Mutating a minibinder against a bacterial Spx/MgsR family transcriptional regulator

Target sequence: MGERIEFYWLPHCTTCQKAALFLEERGIALEQRRDLKMEPLTRAEVERLARLVGGARELFSKRARKYRALGLDKRELSDDEMLRLMAEEYTFIKRPVLIIGERAIAGFTPKAYERFLQR

Starting binder sequence: SESEDEEDELLFRLYRRLFAYFRRNNPPLYRVIYRKYQRIYRENPRRAREWVRELVEDYLEEQGLWWFFEQ

This is the structural model for those sequences.
Amino acid sequence: MGERIEFYWLPHCTTCQKAALFLEERGIALEQRRDLKMEPLTRAEVERLARLVGGARELFSKRARKYRALGLDKRELSDDEMLRLMAEEYTFIKRPVLIIGERAIAGFTPKAYERFLQR
Amino acid sequence: SESEDEEDELLFRLYRRLFAYFRRNNPPLYRVIYRKYQRIYRENPRRAREWVRELVEDYLEEQGLWWFFEQ
Repeated sequence: MGERIEFYWLPHCTTCQKAALFLEERGIALEQRRDLKMEPLTRAEVERLARLVGGARELFSKRARKYRALGLDKRELSDDEMLRLMAEEYTFIKRPVLIIGERAIAGFTPKAYERFLQR
Repeated sequence: SESEDEEDELLFRLYRRLFAYFRRNNPPLYRVIYRKYQRIYRENPRRAREWVRELVEDYLEEQGLWWFFEQ
């Protein structure tokens, strides 16, 4: 119960709000939240999140508007390129990212959070 | 300008559709979004419009529906 909880999000993001509601319903307080747009992550911070969630690919969002606009959907990206893109443009980072202690999950579905919180 | 007005109208129609969808399928989320919009609007109507744009754009990104606005 004393583990550090980190939440990386966008306040207007409905998926992030669903995740926050899910946690609140289960008594998990999100007292400190990191706004990915207003407080962009450094490369080092992106690398840390990627390690915790299981790799750059697990953190990288293919849903970003720029993913298709830059033709990235037409080729394979290396881990280094994904990390660089996420550090340059916050929309490439899956949201929300929840960290409890040293365990992390990117994105939200109720089932994924249920599994994550039971461990 | 007339072009900005047309974009604003499209945005608000899409927002209202999303709003109705959330109201039907996720009432707790609907209430959070609705209260947040009303609070922002009361303080700054221009910021409320920007907030709606951000919400809609983010939702389209999450759903992979950007093509809808690129037409």

All structures here were computed rather than measured, and every gain, loss or lack of change is likewise an estimate.

The first mutation was Lys36Tyr, in helix 2 of the binder. Lys36 had no assignable contacts, because the starting design could not be placed reliably on the target. The mutant was a far better predicted binder. Tyr36 lay against the target's Trp9 and Pro11, whose rings probably suited an aromatic partner better than a flexible, charged lysine. This became the working design, the base and comparison for each new mutant until one surpassed it.

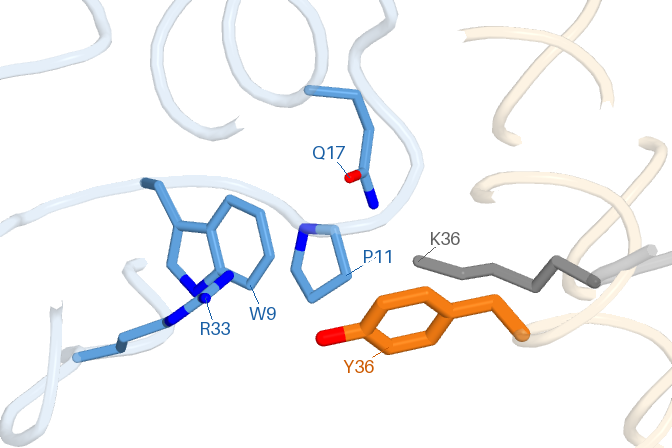
Lys36Tyr near the target's Trp9, Pro11, Gln17 and Arg33, with the old side chain gray, the new one orange and target residues blue. The close-ups each come from a single predicted structure, whose polar contacts are dashed; the description keeps to bonds found in a majority of the models.

Glu61Tyr and Glu62Thr changed neighbors in helix 3. Glu61 had rested against the target's Arg65, and Glu62 had hydrogen-bonded to its Thr15. The result was a far poorer predicted binder with no reliable placement. Removing two negative charges beside an arginine-rich surface was a plausible cause, though neither mutation could be blamed individually.

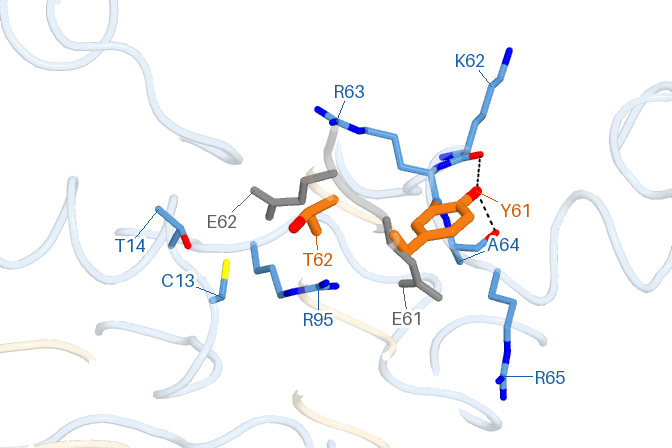
Glu61Tyr and Glu62Thr near the target's Thr14, Arg63, Arg65 and Arg95.

Glu61Gln altered only the residue lying against the target's Arg65. It gave a far poorer predicted binder. Gln61 still met Arg65, but the binder's Trp51 lost the target's Pro11, and its Leu55 lost Thr14. Glutamine has nearly the shape of glutamate without the charge, so electrostatic attraction seemed to help hold helix 3 in place.

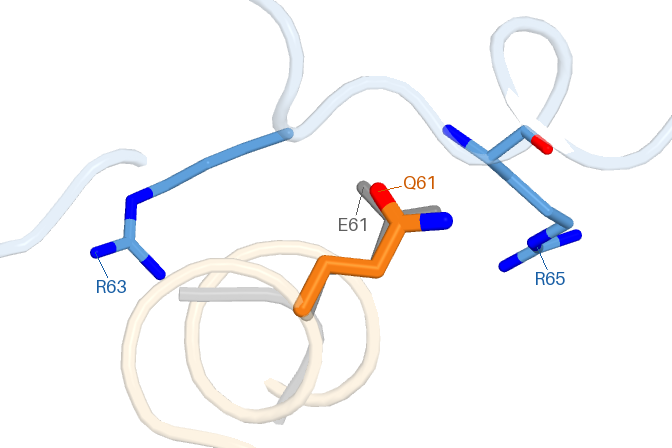
Glu61Gln with the target's Arg63 and Arg65.

Leu29Ala and Tyr36Phe were combined in helix 2. Leu29 had packed against the target's Gln17, Lys18 and Leu21, and Tyr36 against its Trp9 and Pro11. This mutant was a much poorer predicted binder, and its position on the target became uncertain. Alanine probably left a gap against the target's helix, but the loss of the tyrosine hydroxyl could also have mattered.

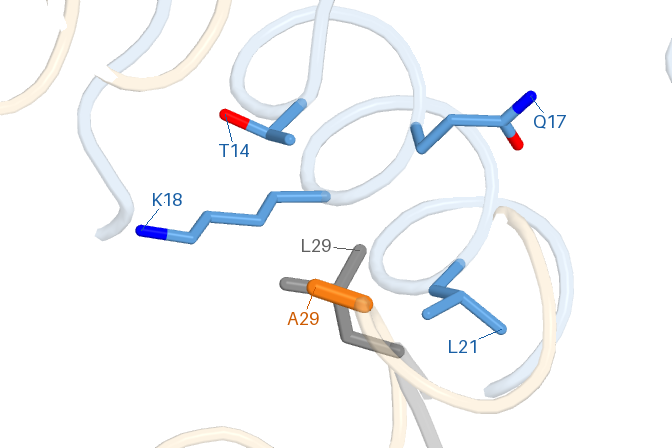
Leu29Ala, overlaid on the earlier design's pose, with the target's Thr14, Gln17, Lys18 and Leu21.

The next mutant carried Phe22Leu in helix 1, Asn26Phe in the following loop and Tyr59Phe in helix 3. Phe22 and Tyr59 had both touched the target's Thr14, while Asn26 grazed its Lys18. It was a poorer predicted binder. Phe59 stayed on Thr14, but neither Leu22 nor Phe26 made a lasting contact. The binder's Leu55 also left Thr14, although its Glu54 gained a hydrogen bond to the target's His12. Thinner packing around Thr14 may have outweighed that bond.

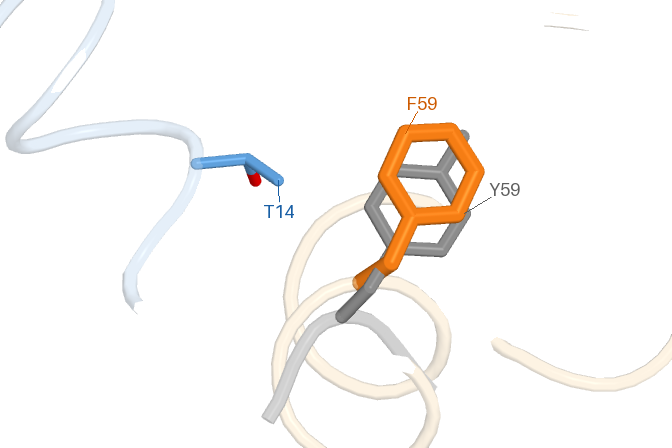
Tyr59Phe beside the target's Thr14.

Phe22Arg and Glu62Lys replaced a ring resting on the target's Thr14 and a carboxylate hydrogen-bonded to its Thr15. A far poorer predicted binder resulted, with no dependable binding position. Both mutations brought positive charge toward an already basic surface, where repulsion could have compounded the loss of the original contacts.

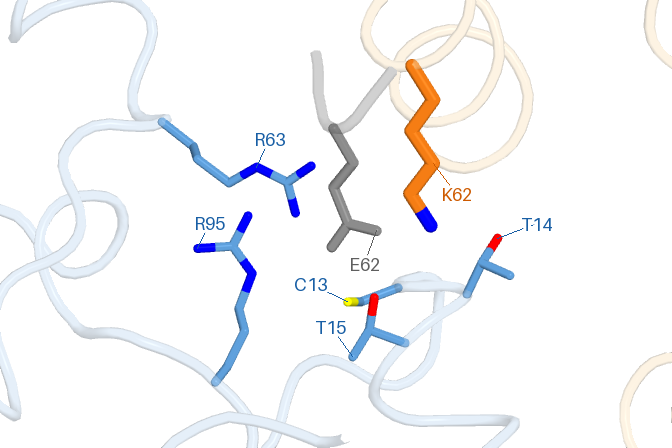
Glu62Lys near the target's Thr14, Thr15, Arg63 and Arg95.

Glu54Arg was then paired with Glu62Lys in helix 3. Glu54 had lain against the target's His12 and formed a salt bridge with its Lys37, while Glu62 bonded to Thr15. This too was a far poorer predicted binder, and it could not be placed with confidence. The reversed charges probably repelled the target's lysine and arginines, though their separate effects were unknown.

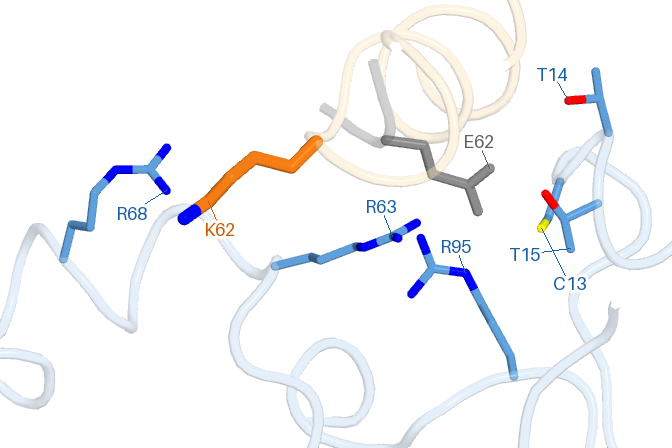
Glu62Lys, superimposed on the earlier design's pose, near the target's Thr15, Arg63, Arg68 and Arg95.

Tyr59Leu and Glu61Asp shortened two helix 3 side chains, which had touched the target's Thr14 and Arg65, respectively. Together they made a much poorer predicted binder that lacked a settled pose. Keeping the negative charge was not enough here. Aspartate may have had too little reach, or leucine may have covered Thr14 less well than a ring.

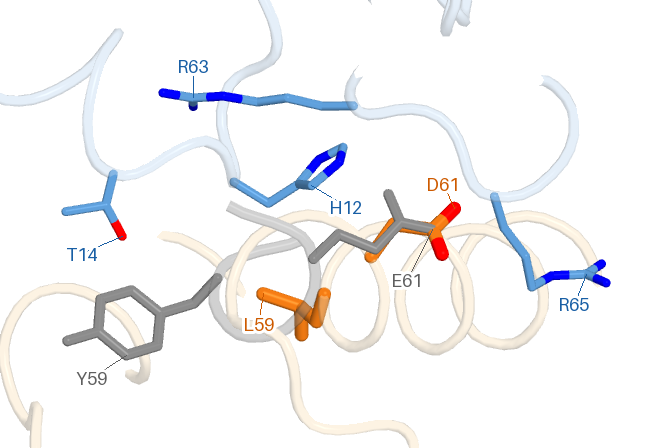
Glu61Asp and Tyr59Leu with the target's His12, Thr14, Arg63 and Arg65.

Leu29His, Leu55Ala and Glu61Asp spanned helices 2 and 3. Leu29 had contacted the target's Gln17, Lys18 and Leu21, Leu55 its His12 and Thr14, and Glu61 its Arg65. The mutant was a far poorer predicted binder, again without a trustworthy placement. Making one leucine polar and truncating the other likely weakened hydrophobic packing, and the shorter acid may have added to the cost.

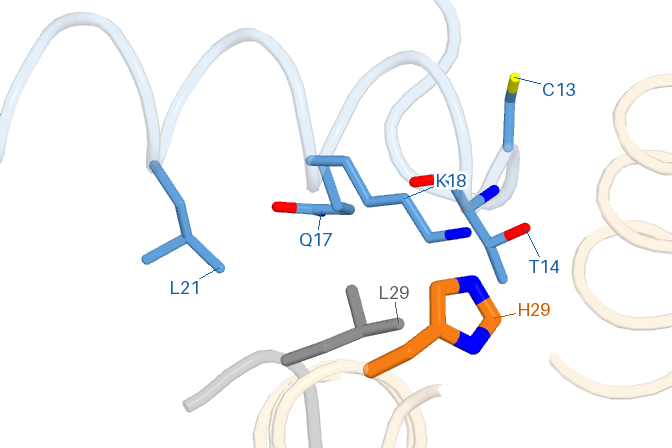
Leu29His, laid onto the earlier design's pose, with the target's Thr14, Gln17, Lys18 and Leu21.

Phe22Leu returned alongside Glu61Met, changing residues that had rested on the target's Thr14 and Arg65, respectively. The pair yielded a far poorer predicted binder whose interface could not be defined. Methionine offered length but no charge, so the result fitted the lesson of Glu61Gln, although the missing ring at position 22 may have contributed.

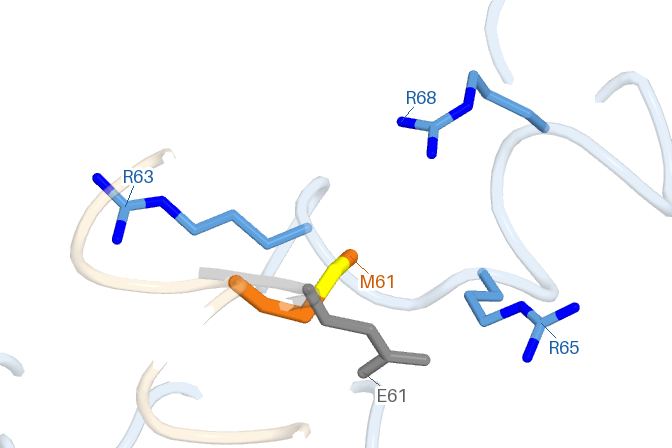
Glu61Met, set onto the earlier design's pose, near the target's Arg63, Arg65 and Arg68.

Asn26Asp added a negative charge to the binder loop, where Asn26 had only brushed the target's Lys18. The mutant was a comparable predicted binder and was not kept. Asp26 remained just as marginally in touch with Lys18, and the binder's Leu29 lost the target's Leu21. A charge at such an exposed edge probably had little to offer.

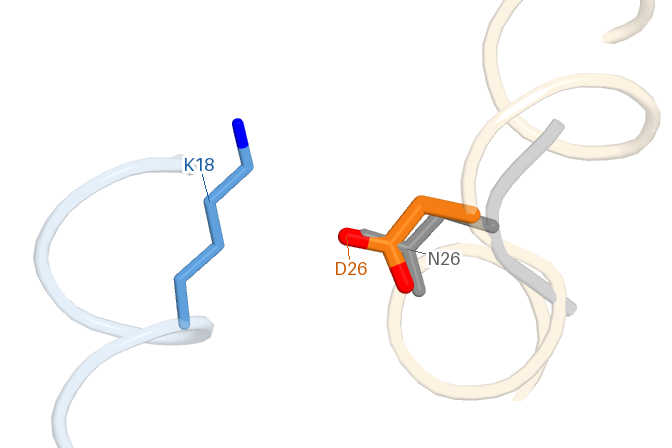
Asn26Asp near the target's Lys18.

Leu55Val, Tyr59Arg and Glu61Gln all fell in helix 3. The original residues had met the target's His12 and Thr14, its Thr14, and its Arg65, respectively. The combination was a far poorer predicted binder, with no clear seat on the target. Glu61Gln had been very costly alone, so little could be inferred about the other two mutations.

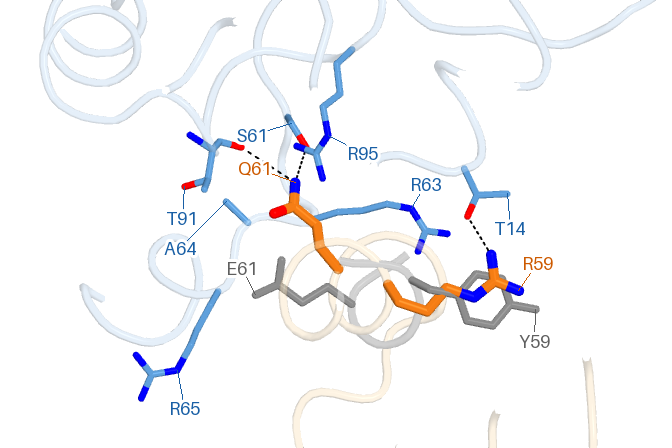
Glu61Gln and Tyr59Arg near the target's Thr14, Arg63, Arg65 and Arg95.

Glu54Ala trimmed the helix 3 residue that touched the target's His12 and paired with its Lys37. It was neither a better nor a poorer predicted binder, and the working design stayed. Ala54 still met His12, but the salt bridge was gone, as were the contacts of the binder's Tyr36 with the target's Trp9 and of Trp51 with Pro11. The bridge therefore appeared dispensable, perhaps because water competed for both charges.

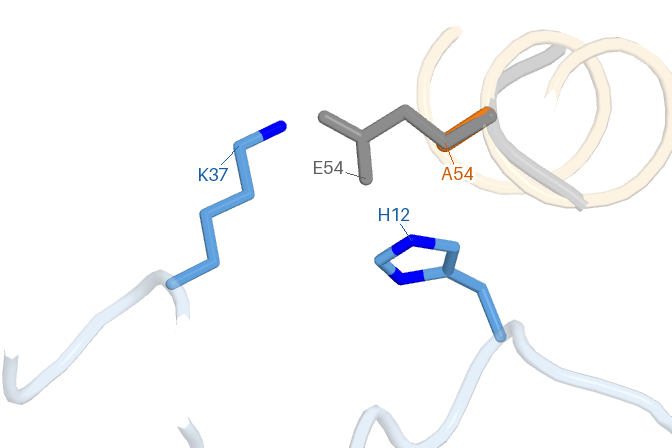
Glu54Ala with the target's His12 and Lys37.

Arg47Ala, Glu54Asp and Leu55Met were made together in helix 3. Arg47 had skimmed the target's Met38, Glu54 had engaged its His12 and Lys37, and Leu55 its His12 and Thr14. This was about as good a predicted binder as the working design and was set aside. Ala47 made no steady contact, while Asp54 and Met55 kept their predecessors' partners, probably because their chemistry was similar. The binder's Glu61 gained a salt bridge to the target's Arg95, and its Trp66 reached Arg68, without net benefit.

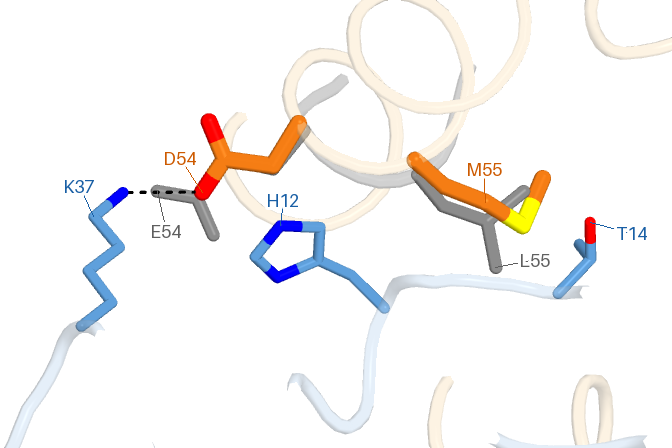
Glu54Asp and Leu55Met with the target's His12, Thr14 and Lys37.

Glu2Leu near the N-terminus, Phe19Met in helix 1 and Ile33His in helix 2 came next. Only Ile33 had touched the target, lightly, at Thr14 and Gln17. The mutant was a better predicted binder and became the working design. Leu2 and Met19 made no lasting contacts, whereas His33 hydrogen-bonded to Thr14 and packed against Gln17. Along helix 2, Pro28 gained the target's Leu21, Leu29 gained Thr14, and Val32 moved from Leu21 to Gln17, while Leu55 in helix 3 lost His12 and Thr14. A polar ring plausibly suited this polar patch better than isoleucine, but Ile33His was not tested alone.

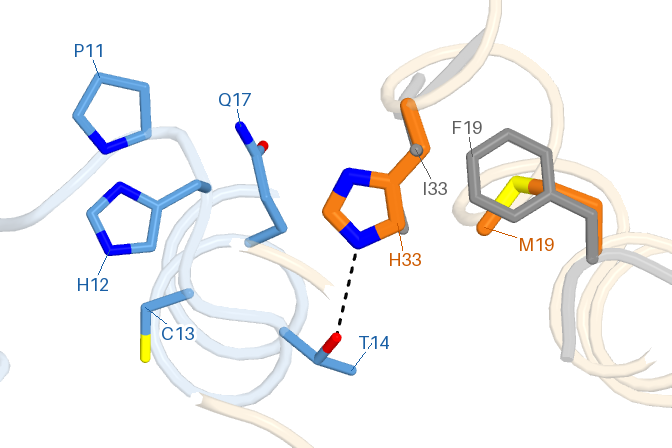
Ile33His and Phe19Met near the target's His12, Cys13, Thr14 and Gln17.

Val52Ala in helix 3 and Phe68Leu in helix 4 changed residues with no persistent target contact. They produced a better predicted binder, and both were carried forward. Neither new side chain held the target, but the binder's Leu55 regained the target's His12, and its Glu62 formed a salt bridge with Arg95. The smaller side chains may have let the helices settle differently, an indirect effect that the contacts could not establish.

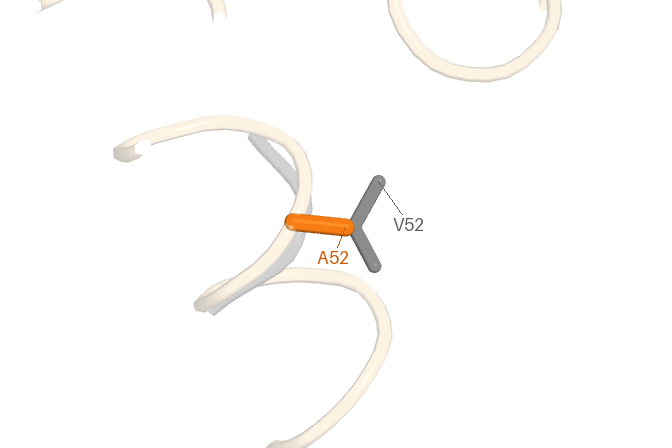
Val52Ala, with no target residue close enough to be drawn.

Leu55Phe enlarged the helix 3 residue resting on the target's His12. It made a far poorer predicted binder. Phe55 touched both His12 and Thr14, but the binder's Leu29 lost Thr14, and its His33 lost both the hydrogen bond to Thr14 and the packing on Gln17. The rigid ring probably crowded helix 2 away, whereas flexible methionine had been accommodated in an earlier mutant.

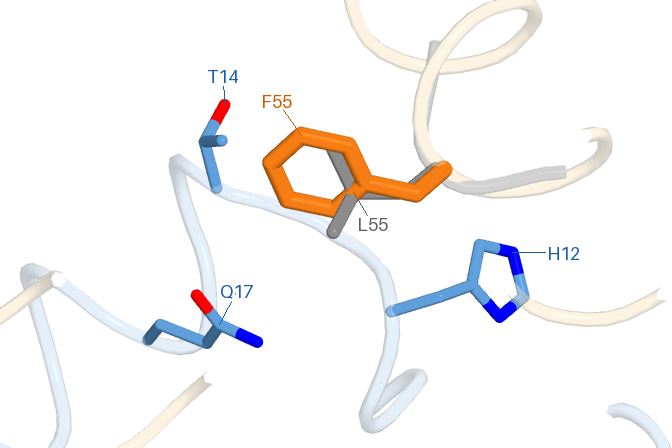
Leu55Phe with the target's His12, Thr14 and Gln17.

Leu55Phe was also combined with Glu70Arg in helix 4. Leu55 had lain on the target's His12, and Glu70 had just reached its Arg68. This mutant was a far poorer predicted binder as well. Phe55 touched only His12, and Arg70 had no steady partner. The binder's Tyr36 regained the target's Trp9, but Val32 lost Gln17, and Leu29 and His33 again lost their packing and hydrogen bond at Thr14. The repeated disturbance of helix 2 pointed to Phe55.

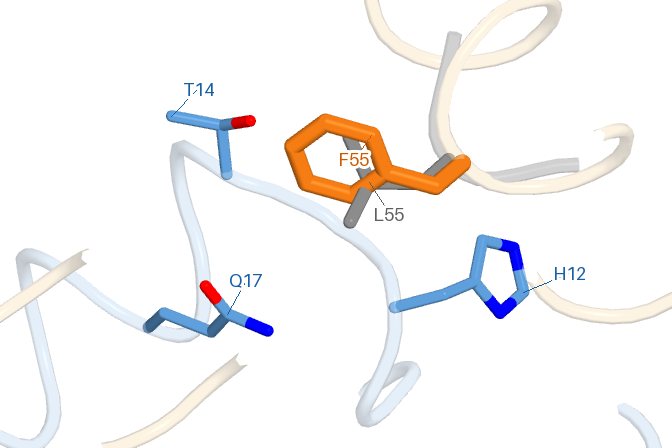
Leu55Phe in the double mutant, beside the target's His12, Thr14 and Gln17.

The best design overall carried Glu2Leu, Phe19Met, Ile33His, Lys36Tyr, Val52Ala and Phe68Leu. It was a far better predicted binder than the starting design, with a confidently modelled interface.

Final binder sequence: SLSEDEEDELLFRLYRRLMAYFRRNNPPLYRVHYRYYQRIYRENPRRAREWARELVEDYLEEQGLWWLFEQ

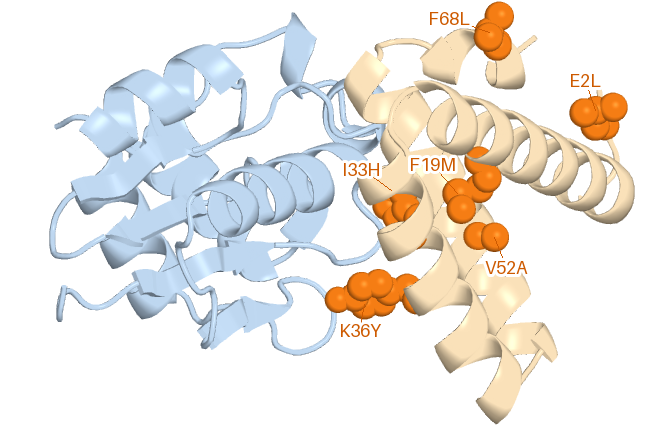
The final complex, with the target pale blue, the binder pale orange and side chains that differ from the start as orange spheres.

The predictions favored close packing around the target's Pro11, His12 and Thr14. On the binder, that meant tyrosine at 36, the clearest single gain, and Trp51 against Pro11, with the rings of Phe22 and Tyr59 on Thr14. Position 55 suited leucine and appeared to tolerate methionine, but not phenylalanine. Along the target's helix bearing Thr14, Gln17, Lys18 and Leu21, the favored arrangement was nonpolar Pro28, Leu29 and Val32, with a hydrogen-bonding histidine at 33. Support for positions 22, 29, 33 and 59 came only from combined mutations.

The predictions also favored an acidic helix 3 facing the target's arginines. The binder's Glu57 and Glu61 met Arg65, as did Trp66 from helix 4, while Asp58 and Glu62 paired with Arg95, and Glu62 also bonded to Thr15 and, through a backbone hydrogen bond, to Arg63. Glutamate at 61 had the firmest support, whereas position 54 accepted alanine and loop position 26 gained nothing from a charge. The changes to avoid, by these estimates, were neutralizing or reversing the charges at 61 and 62, stripping away the packing around Thr14, and adding bulk that disturbed the contacts of helix 2.